Interviewer: The target is an ATP-cone domain-containing protein from Candidatus Saccharibacteria.
Target sequence: MVDTMLVKRGGGLEAYDPAKLRSSLAAACKSVRAPEGEAETSAALAVARVERWLMGRPEVTTADIRRKAAEALVVYNPEAAYIYQQHKNIS
Starting binder sequence: SNSGYSKKFQRAVIGAQAIDELEGNPNATIEDYWKVFQKRLEEAGLDASEVSFEEFEKMFKKQMA
Everything we say here about structures and effects comes from computation on modelled interfaces, and none of it has been measured in an experiment. Take p.Ala12Gly first. Is this variant a weaker or stronger partner for the target than the starting design?

Designer: Weaker, it appears from the predictions, so the starting design remains the running best. Residue 12 sits on the binder's helix 1, where alanine's small methyl group rests against the target's Tyr76. Glycine has no side chain to offer there, and the model no longer settles on a reliable pose for it. My inference is that losing even this small nonpolar contact costs something, and glycine also tends to loosen a helix.

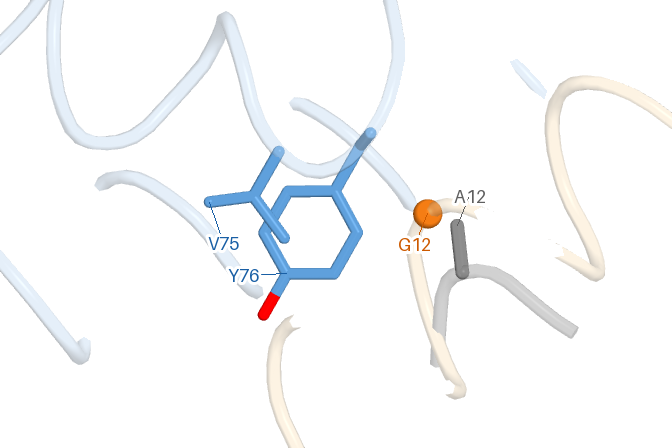
Close-up of p.Ala12Gly, with the old side chain in gray, the new residue in orange and the target's Val75 and Tyr76 in blue. These views use one predicted model apiece and draw its polar contacts as dashes; the text goes by what most predictions agree on, which may be fewer bonds.

Interviewer: Now the binder's loop ahead of helix 1. Would the binder bind better or worse after p.Tyr5Trp?

Designer: Worse, apparently; that is the prediction, and the substitution is not kept. In the starting design, Tyr5 lies against the target's Glu38 and Thr41 and also hydrogen-bonds to Thr41. With tryptophan, the modelled placement is too uncertain to say which contacts survive. Tryptophan is still aromatic but bulkier, so a plausible reading is that this spot has trouble accommodating the extra size.

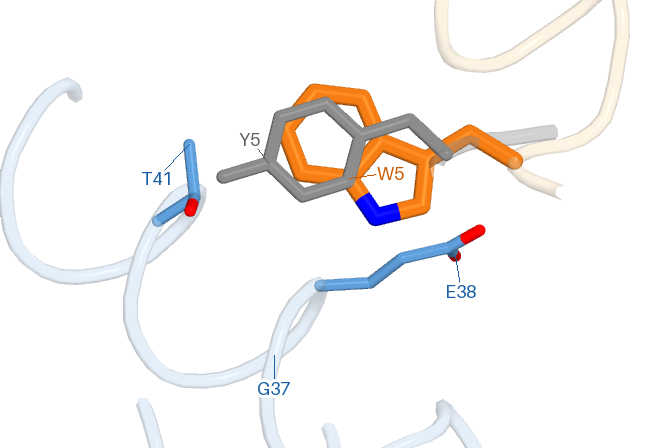
Close-up of p.Tyr5Trp, showing the old and new side chains near the target's Gly37, Glu38 and Thr41.

Interviewer: Same position, different chemistry. What happens to binding of the target when the binder carries p.Tyr5Leu?

Designer: Binding probably deteriorates, according to the model, and the starting design still stands. Leucine is greasy but not aromatic, and it cannot make the hydrogen bond that Tyr5 makes to the target's Thr41. Again no dependable pose emerges, so the new contacts can't be read. The loss of the flat ring may matter, the loss of the hydroxyl may matter, and this mutant alone can't separate the two.

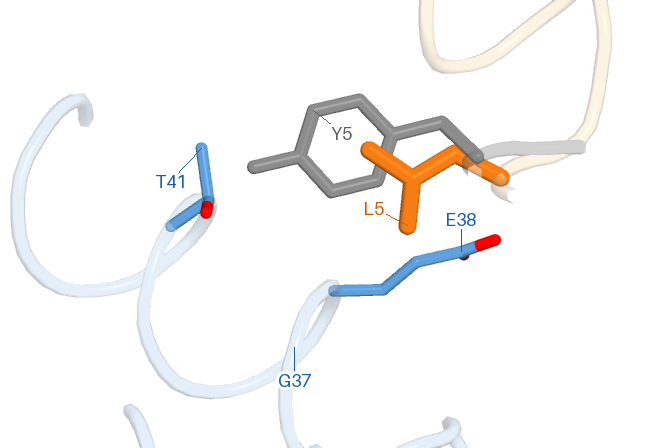
Close-up of p.Tyr5Leu, showing the old and new side chains near the target's Gly37, Glu38 and Thr41.

Interviewer: Back to helix 1, one residue along from Ala12. Does the p.Val13Ile variant bind the target more tightly than the running best does?

Designer: Yes, more tightly, by prediction, and it becomes the new running best. Val13 packs against the target's Tyr76. Isoleucine keeps that contact and also meets the target's Leu45. The two side chains are alike in character, both branched and nonpolar, but isoleucine is one carbon larger. That extra carbon probably buries a little more greasy surface against a nonpolar neighbor.

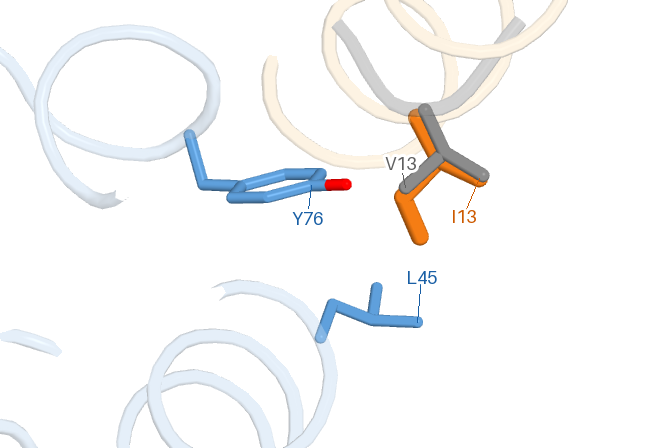
Close-up of p.Val13Ile, showing the old and new side chains near the target's Leu45 and Tyr76.

Interviewer: With Ile13 in place, return to the loop. Does p.Tyr5Phe impair binding of this binder to the target?

Designer: No, it improves binding, and by a large margin in the predictions. The mutant carrying both Ile13 and Phe5 is now the running best. Phenylalanine is tyrosine without the hydroxyl. It still packs on the target's Glu38 and Thr41, while the hydrogen bond to Thr41 is gone. So the ring seems to be the valuable part here. Perhaps the hydroxyl costs more to strip of water than its hydrogen bond pays back.

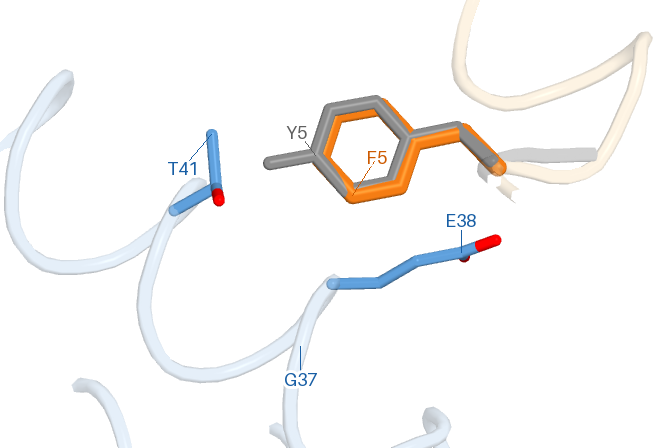
Close-up of p.Tyr5Phe, showing the old and new side chains near the target's Gly37, Glu38 and Thr41.

Interviewer: Over to helix 3, at the other end of the binder's chain. Should p.Gln63Leu be avoided?

Designer: Yes, predicted binding drops sharply, and the running best is unchanged. Gln63 does two jobs: it packs on the target's Val75, and its side chain hydrogen-bonds to that residue's backbone. Leucine packs on both Val74 and Val75, so it gains greasy contact but can't form the hydrogen bond. Nearby, the binder's Lys62 also loses its contact with the target's Pro78, although Phe9 picks up Tyr76. The likeliest reason for the drop is the missing polar partner for the backbone.

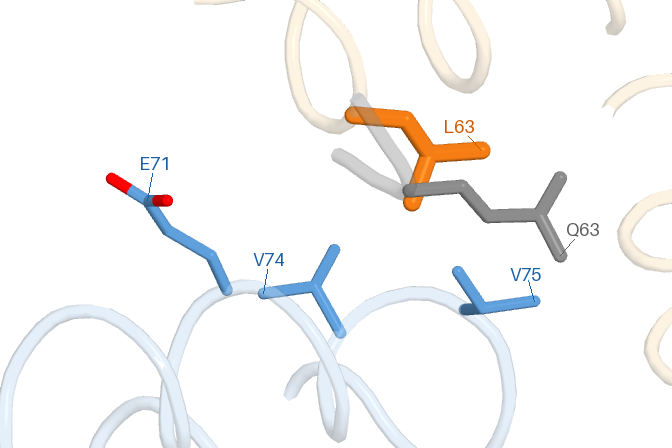
Close-up of p.Gln63Leu, with the old binder laid onto the new pose, near the target's Glu71, Val74 and Val75.

Interviewer: Consider a loop residue, Glu23. Is the p.Glu23Ile variant a weaker or stronger partner for the target?

Designer: Weaker, it appears, and much weaker by prediction, so it is set aside. What makes this one instructive is that residue 23 has no steady contact with the target, either as glutamate or as isoleucine. The visible changes are on helix 3, where Lys62 loses the target's Pro78 and Gln63 loses its hydrogen bond to the backbone of Val75. The contacts show that helix 3 is affected, but not how a change at residue 23 brings that about.

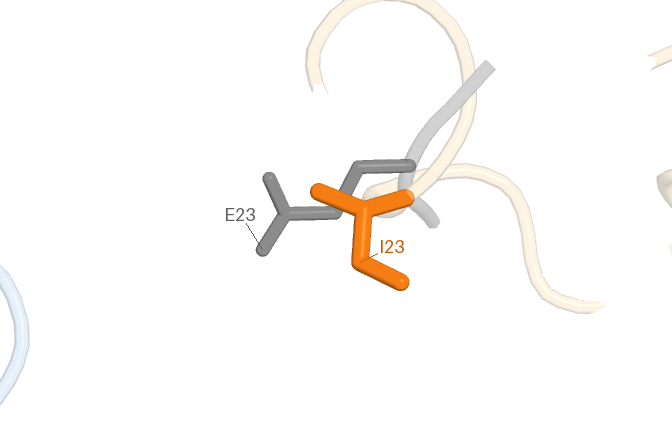
Close-up of p.Glu23Ile, showing the old and new side chains, with no target residue near enough to be drawn.

Interviewer: Helix 1 contains a glycine at position 15. Would the binder bind better or worse after p.Gly15Ala?

Designer: Worse, and the predicted drop is large; Gly15 stays. The glycine makes no steady contact with the target, and alanine only grazes the target's Val75. Normally alanine suits a helix better than glycine does, so general helix preference points the other way. One possibility is that there is little room for even a methyl group here, but the contacts don't settle it.

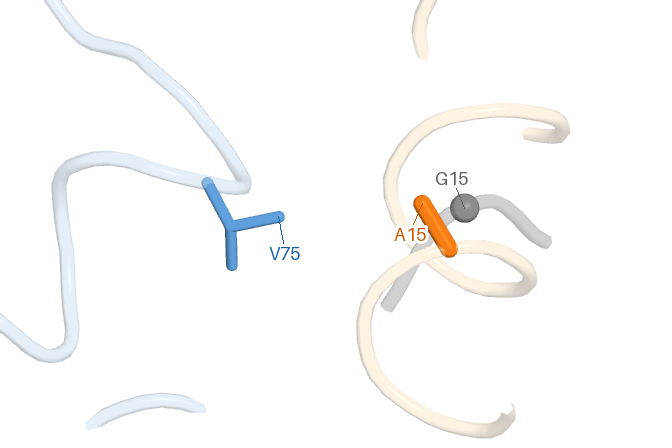
Close-up of p.Gly15Ala, showing the added methyl group near the target's Val75.

Interviewer: On helix 3, Lys62 sits next to Gln63. What happens to binding of the target when the binder carries p.Lys62Leu?

Designer: Binding probably deteriorates, and badly, if the model is right. The running best keeps its lysine. Lys62 packs on the target's Pro78, presumably through the carbon-rich stretch of its side chain. Leucine loses that contact and makes only a fleeting one with Val74. Swapping a long charged side chain for a shorter greasy one seems to give up an established contact for very little.

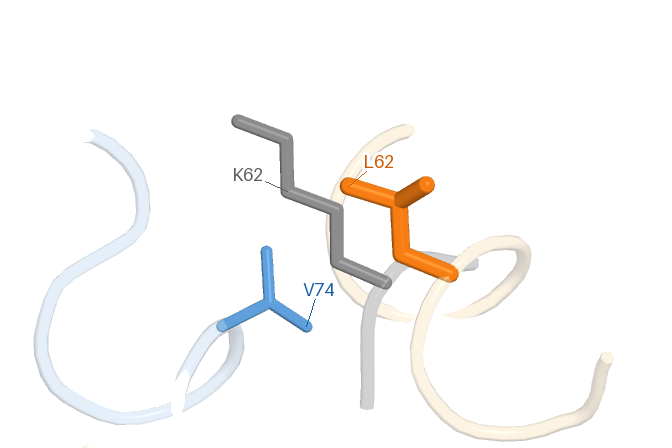
Close-up of p.Lys62Leu, with the old binder laid onto the new pose, near the target's Val74.

Interviewer: Position 12 again, this time with a long, charged side chain. Does the p.Ala12Lys variant bind the target more tightly than the running best does?

Designer: No, less tightly, the predictions say, and it isn't carried forward. In the running best, Ala12 only lightly touches the target's Val75 and Tyr76. Lysine appears to do more: it packs on Tyr76 and hydrogen-bonds to that residue's backbone. Yet Lys62, over on helix 3, loses Pro78. A new hydrogen bond evidently doesn't guarantee a better score. The bulk and charge of lysine may disturb more than they add at a spot held by a small residue.

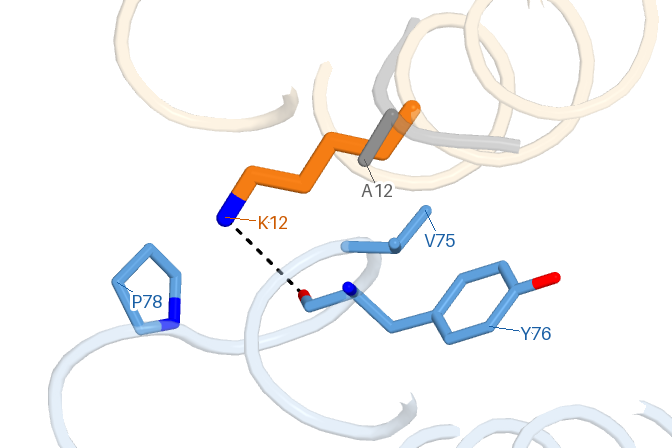
Close-up of p.Ala12Lys, showing the old and new side chains near the target's Val75, Tyr76 and Pro78.

Interviewer: Near the start of the chain there's a loop serine. Does p.Ser3Ala impair binding of this binder to the target?

Designer: No; binding is left about as it was, by prediction. With no gain to show, the running best keeps Ser3. Neither serine nor alanine has a steady contact with the target at this position, so trading a small hydroxyl for a methyl group changes nothing visible at the interface. That fits the flat result.

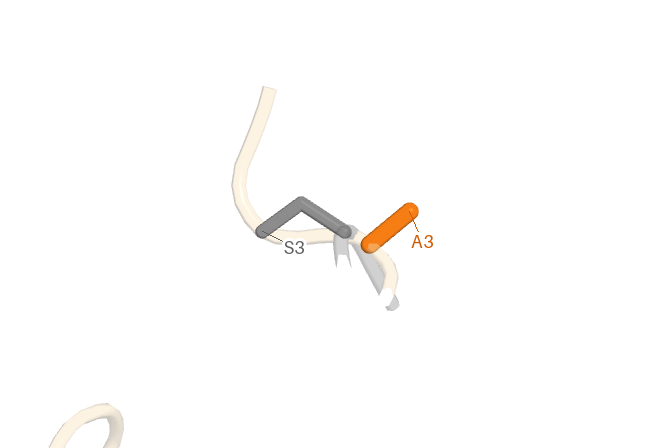
Close-up of p.Ser3Ala, showing the old and new side chains, with no target residue near enough to be drawn.

Interviewer: Phe9 on helix 1 is another aromatic residue. Should p.Phe9Tyr be avoided?

Designer: Yes, predicted binding falls a long way, and Phe9 is retained. The phenylalanine packs on the target's Glu38, Thr41 and Ser42. Tyrosine differs only by a hydroxyl, yet the model can't place it with confidence, so its contacts are unknown. I'd infer that this position poorly tolerates an added polar group. It is the same pair of side chains as at position 5, where the version without the hydroxyl also comes out ahead.

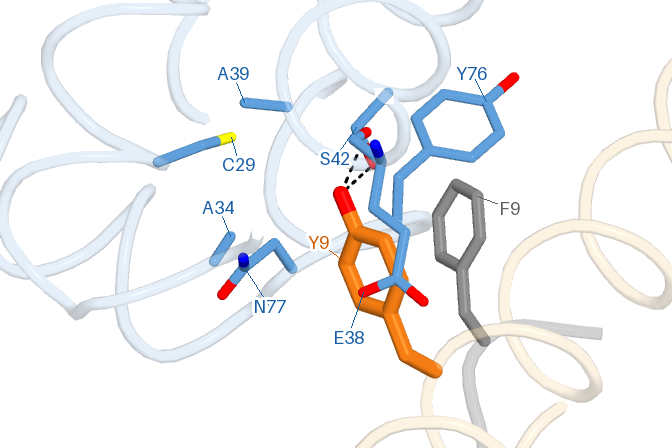
Close-up of p.Phe9Tyr, showing the old and new side chains near target residues including Glu38, Ser42 and Tyr76.

Interviewer: The target's Glu38 is acidic, and Phe5 lies against it. Is the p.Phe5Lys variant a weaker or stronger partner for the target?

Designer: Weaker, it appears, and by a wide margin in the predictions, so Phe5 remains. On paper, a positive lysine near a negative glutamate sounds attractive. But phenylalanine also packs on Thr41, and lysine has no ring with which to replace it. No trustworthy pose comes out, so there's no evidence that a salt bridge forms. The likely lesson is that a possible charge pairing doesn't make up for the lost aromatic surface.

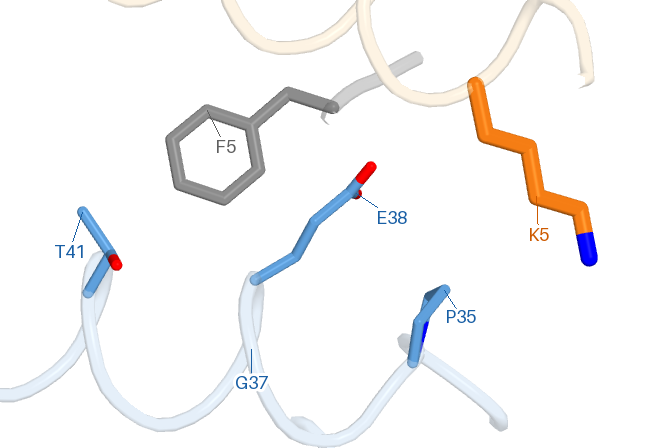
Close-up of p.Phe5Lys, with the variant laid onto the earlier design's pose, near the target's Pro35, Gly37, Glu38 and Thr41.

Interviewer: Farther along helix 1 is an acidic residue, Asp20. Would the binder bind better or worse after p.Asp20Asn?

Designer: Worse, apparently, with a large predicted loss; the aspartate stays. Asp20 forms salt bridges with two target arginines, Arg49 and Arg52. Asparagine is almost the same size but carries no charge, so it can't form a salt bridge with either. The mutant's pose is uncertain, which hides whatever contacts remain. Because size hardly changes, the missing negative charge is the natural explanation.

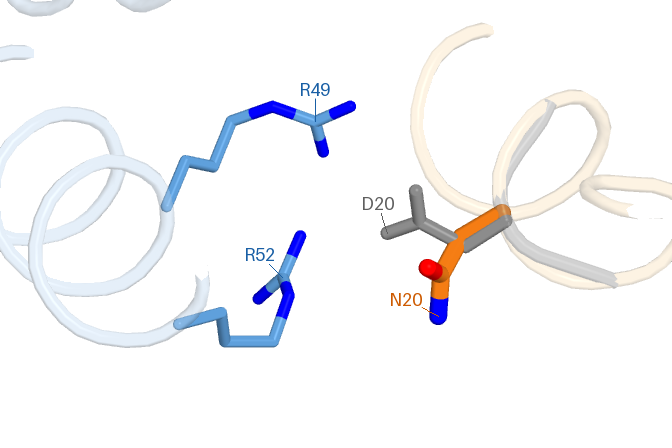
Close-up of p.Asp20Asn, with the variant laid onto the earlier design's pose, near the target's Arg49 and Arg52.

Interviewer: Return to Lys62, with a branched side chain this time. What happens to binding of the target when the binder carries p.Lys62Ile?

Designer: Binding probably deteriorates, again by a lot in the model, and Lys62 holds its place. Isoleucine packs on the target's Val74 instead of Pro78. Some contacts appear elsewhere: Phe9 and Ala12 reach Tyr76, and Glu23 forms a salt bridge with Arg52. Against that, Gln63 loses its hydrogen bond to the backbone of Val75. Like leucine, isoleucine is greasy and shorter than lysine, and it also gives up Pro78. The gains evidently don't compensate.

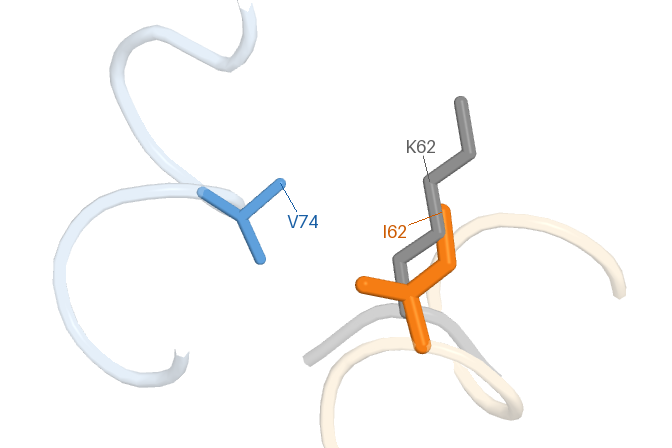
Close-up of p.Lys62Ile, with the old binder laid onto the new pose, near the target's Val74.

Interviewer: And at position 9, a ring of another kind. Does the p.Phe9His variant bind the target more tightly than the running best does?

Designer: No, far less tightly, as predicted, and Phe9 stays put. Histidine is aromatic too, but its ring is smaller and polar, whereas phenylalanine's is entirely nonpolar. The old ring's contacts with the target's Glu38, Thr41 and Ser42 can't be confirmed for histidine, since its modelled pose isn't reliable. Being aromatic, then, doesn't seem to be enough here; a polar ring is probably a poor substitute.

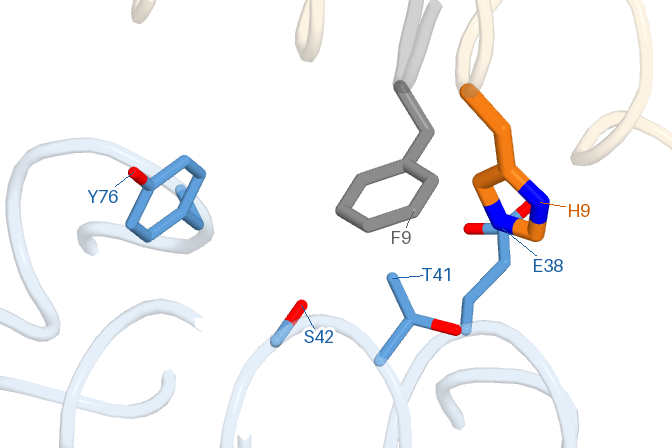
Close-up of p.Phe9His, with the variant laid onto the earlier design's pose, near the target's Glu38, Thr41, Ser42 and Tyr76.

Interviewer: What about reversing the charge at position 62? Does p.Lys62Glu impair binding of this binder to the target?

Designer: No; binding is left essentially intact, the predictions suggest, though it isn't improved either, so the running best keeps lysine. Glutamate still packs on the target's Pro78, just as lysine does. The sign of the charge therefore seems unimportant at this position. Set beside the leucine and isoleucine mutants, which both lose Pro78, this suggests that a charged, flexible side chain suits the spot better than a greasy one.

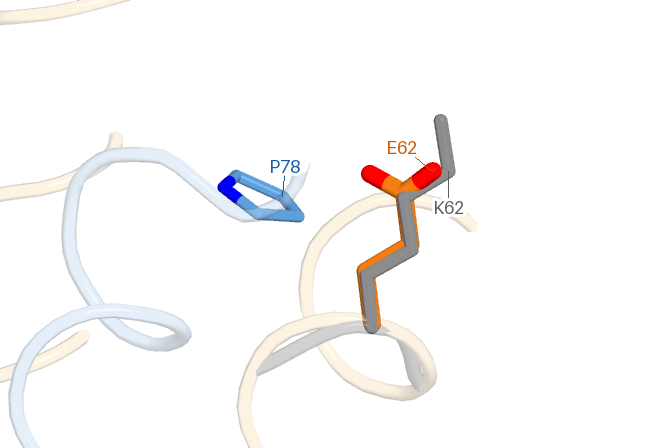
Close-up of p.Lys62Glu, showing the old and new side chains near the target's Pro78.

Interviewer: Ile19 is the neighbor of Asp20 on helix 1. Should p.Ile19Thr be avoided?

Designer: Yes, predicted binding drops heavily, and Ile19 is kept. The isoleucine has only a glancing contact with the target's Arg49, and threonine has no steady contact at all. More striking are the losses on helix 3: Lys62 comes away from Pro78, and Gln63 loses its hydrogen bond to the backbone of Val75. Threonine is smaller and more polar, so it may weaken packing inside the binder itself, but the listed contacts can't confirm that.

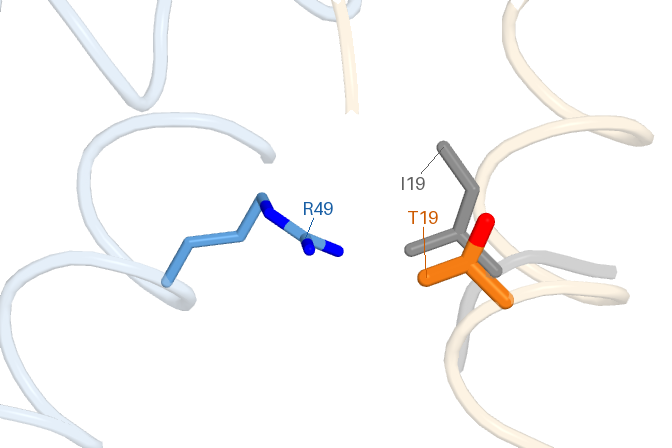
Close-up of p.Ile19Thr, showing the old and new side chains near the target's Arg49.

Interviewer: Staying on helix 1, consider a nonpolar side chain without a ring. Is the p.Phe9Leu variant a weaker or stronger partner for the target?

Designer: Weaker, it appears, and the predicted gap is large, so Phe9 is not replaced. Leucine is nonpolar like phenylalanine, but it has no aromatic ring to lay against the target's Glu38, Thr41 and Ser42. Its pose is also unreliable. Tyrosine and histidine keep a ring but add polarity; leucine avoids polarity but drops the ring. All three fare far worse, so the position seems to want both qualities together.

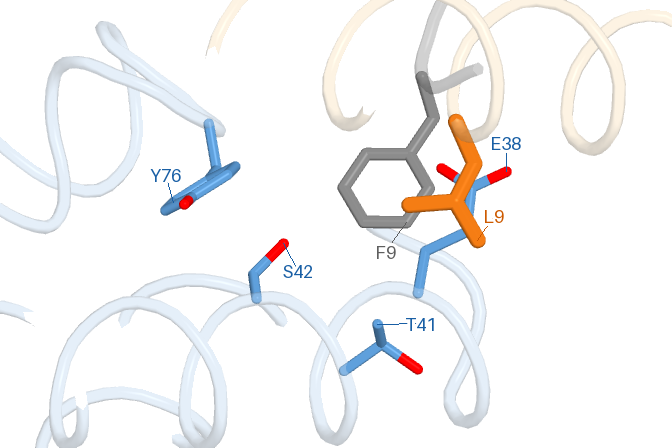
Close-up of p.Phe9Leu, with the variant laid onto the earlier design's pose, near the target's Glu38, Thr41, Ser42 and Tyr76.

Interviewer: Which design stands as the overall best, and how does it differ from the starting one?

Designer: It is the mutant carrying p.Tyr5Phe + p.Val13Ile, predicted to bind far better than the starting design.
Final binder sequence: SNSGFSKKFQRAIIGAQAIDELEGNPNATIEDYWKVFQKRLEEAGLDASEVSFEEFEKMFKKQMA

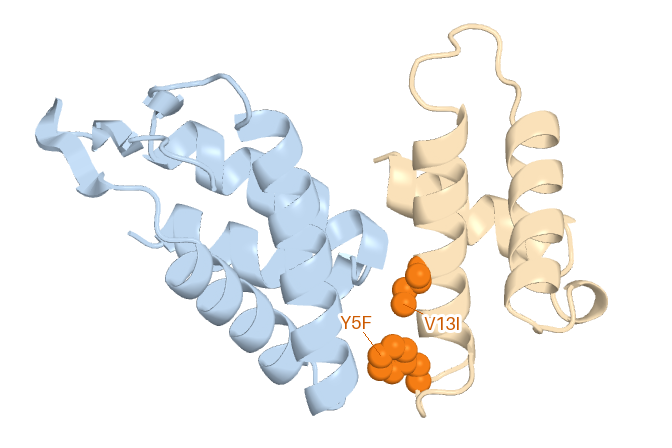
The whole final complex, with the target in pale blue, the binder in pale orange and the side chains that differ from the start, Phe5 and Ile13, as orange spheres.

Interviewer: What, then, does this target want from a binder?

Designer: The predictions favor a few specific kinds of side chain. Around the target's Glu38, Thr41 and Ser42, they favor plain phenylalanine at binder positions 5 and 9. Tyrosine is weaker at both, leucine fails to replace the ring at either, and tryptophan and lysine do poorly at position 5, as histidine does at 9. At position 13, isoleucine is favored over valine, probably because it reaches the target's Leu45.

Charge matters near the target's Arg49 and Arg52, where the predictions favor a true acid at position 20. On helix 3, they favor glutamine at position 63, which pairs with the backbone of Val75, and lysine or glutamate at 62, beside Pro78. Greasy replacements at those two positions are best avoided.

Position 12 favors small alanine over both glycine and lysine. Gly15, Ile19 and Glu23 are also best left alone, even though they touch the target little or not at all and the reasons are less certain. Ser3 looks free to change to alanine. Ser6, which hydrogen-bonds to Glu38, and Ala16, which rests on Tyr76, look useful in the model, but no substitution tests them.

The broader lesson is to match each patch's chemistry rather than count contacts: several mutants gain a contact and are still predicted to bind worse.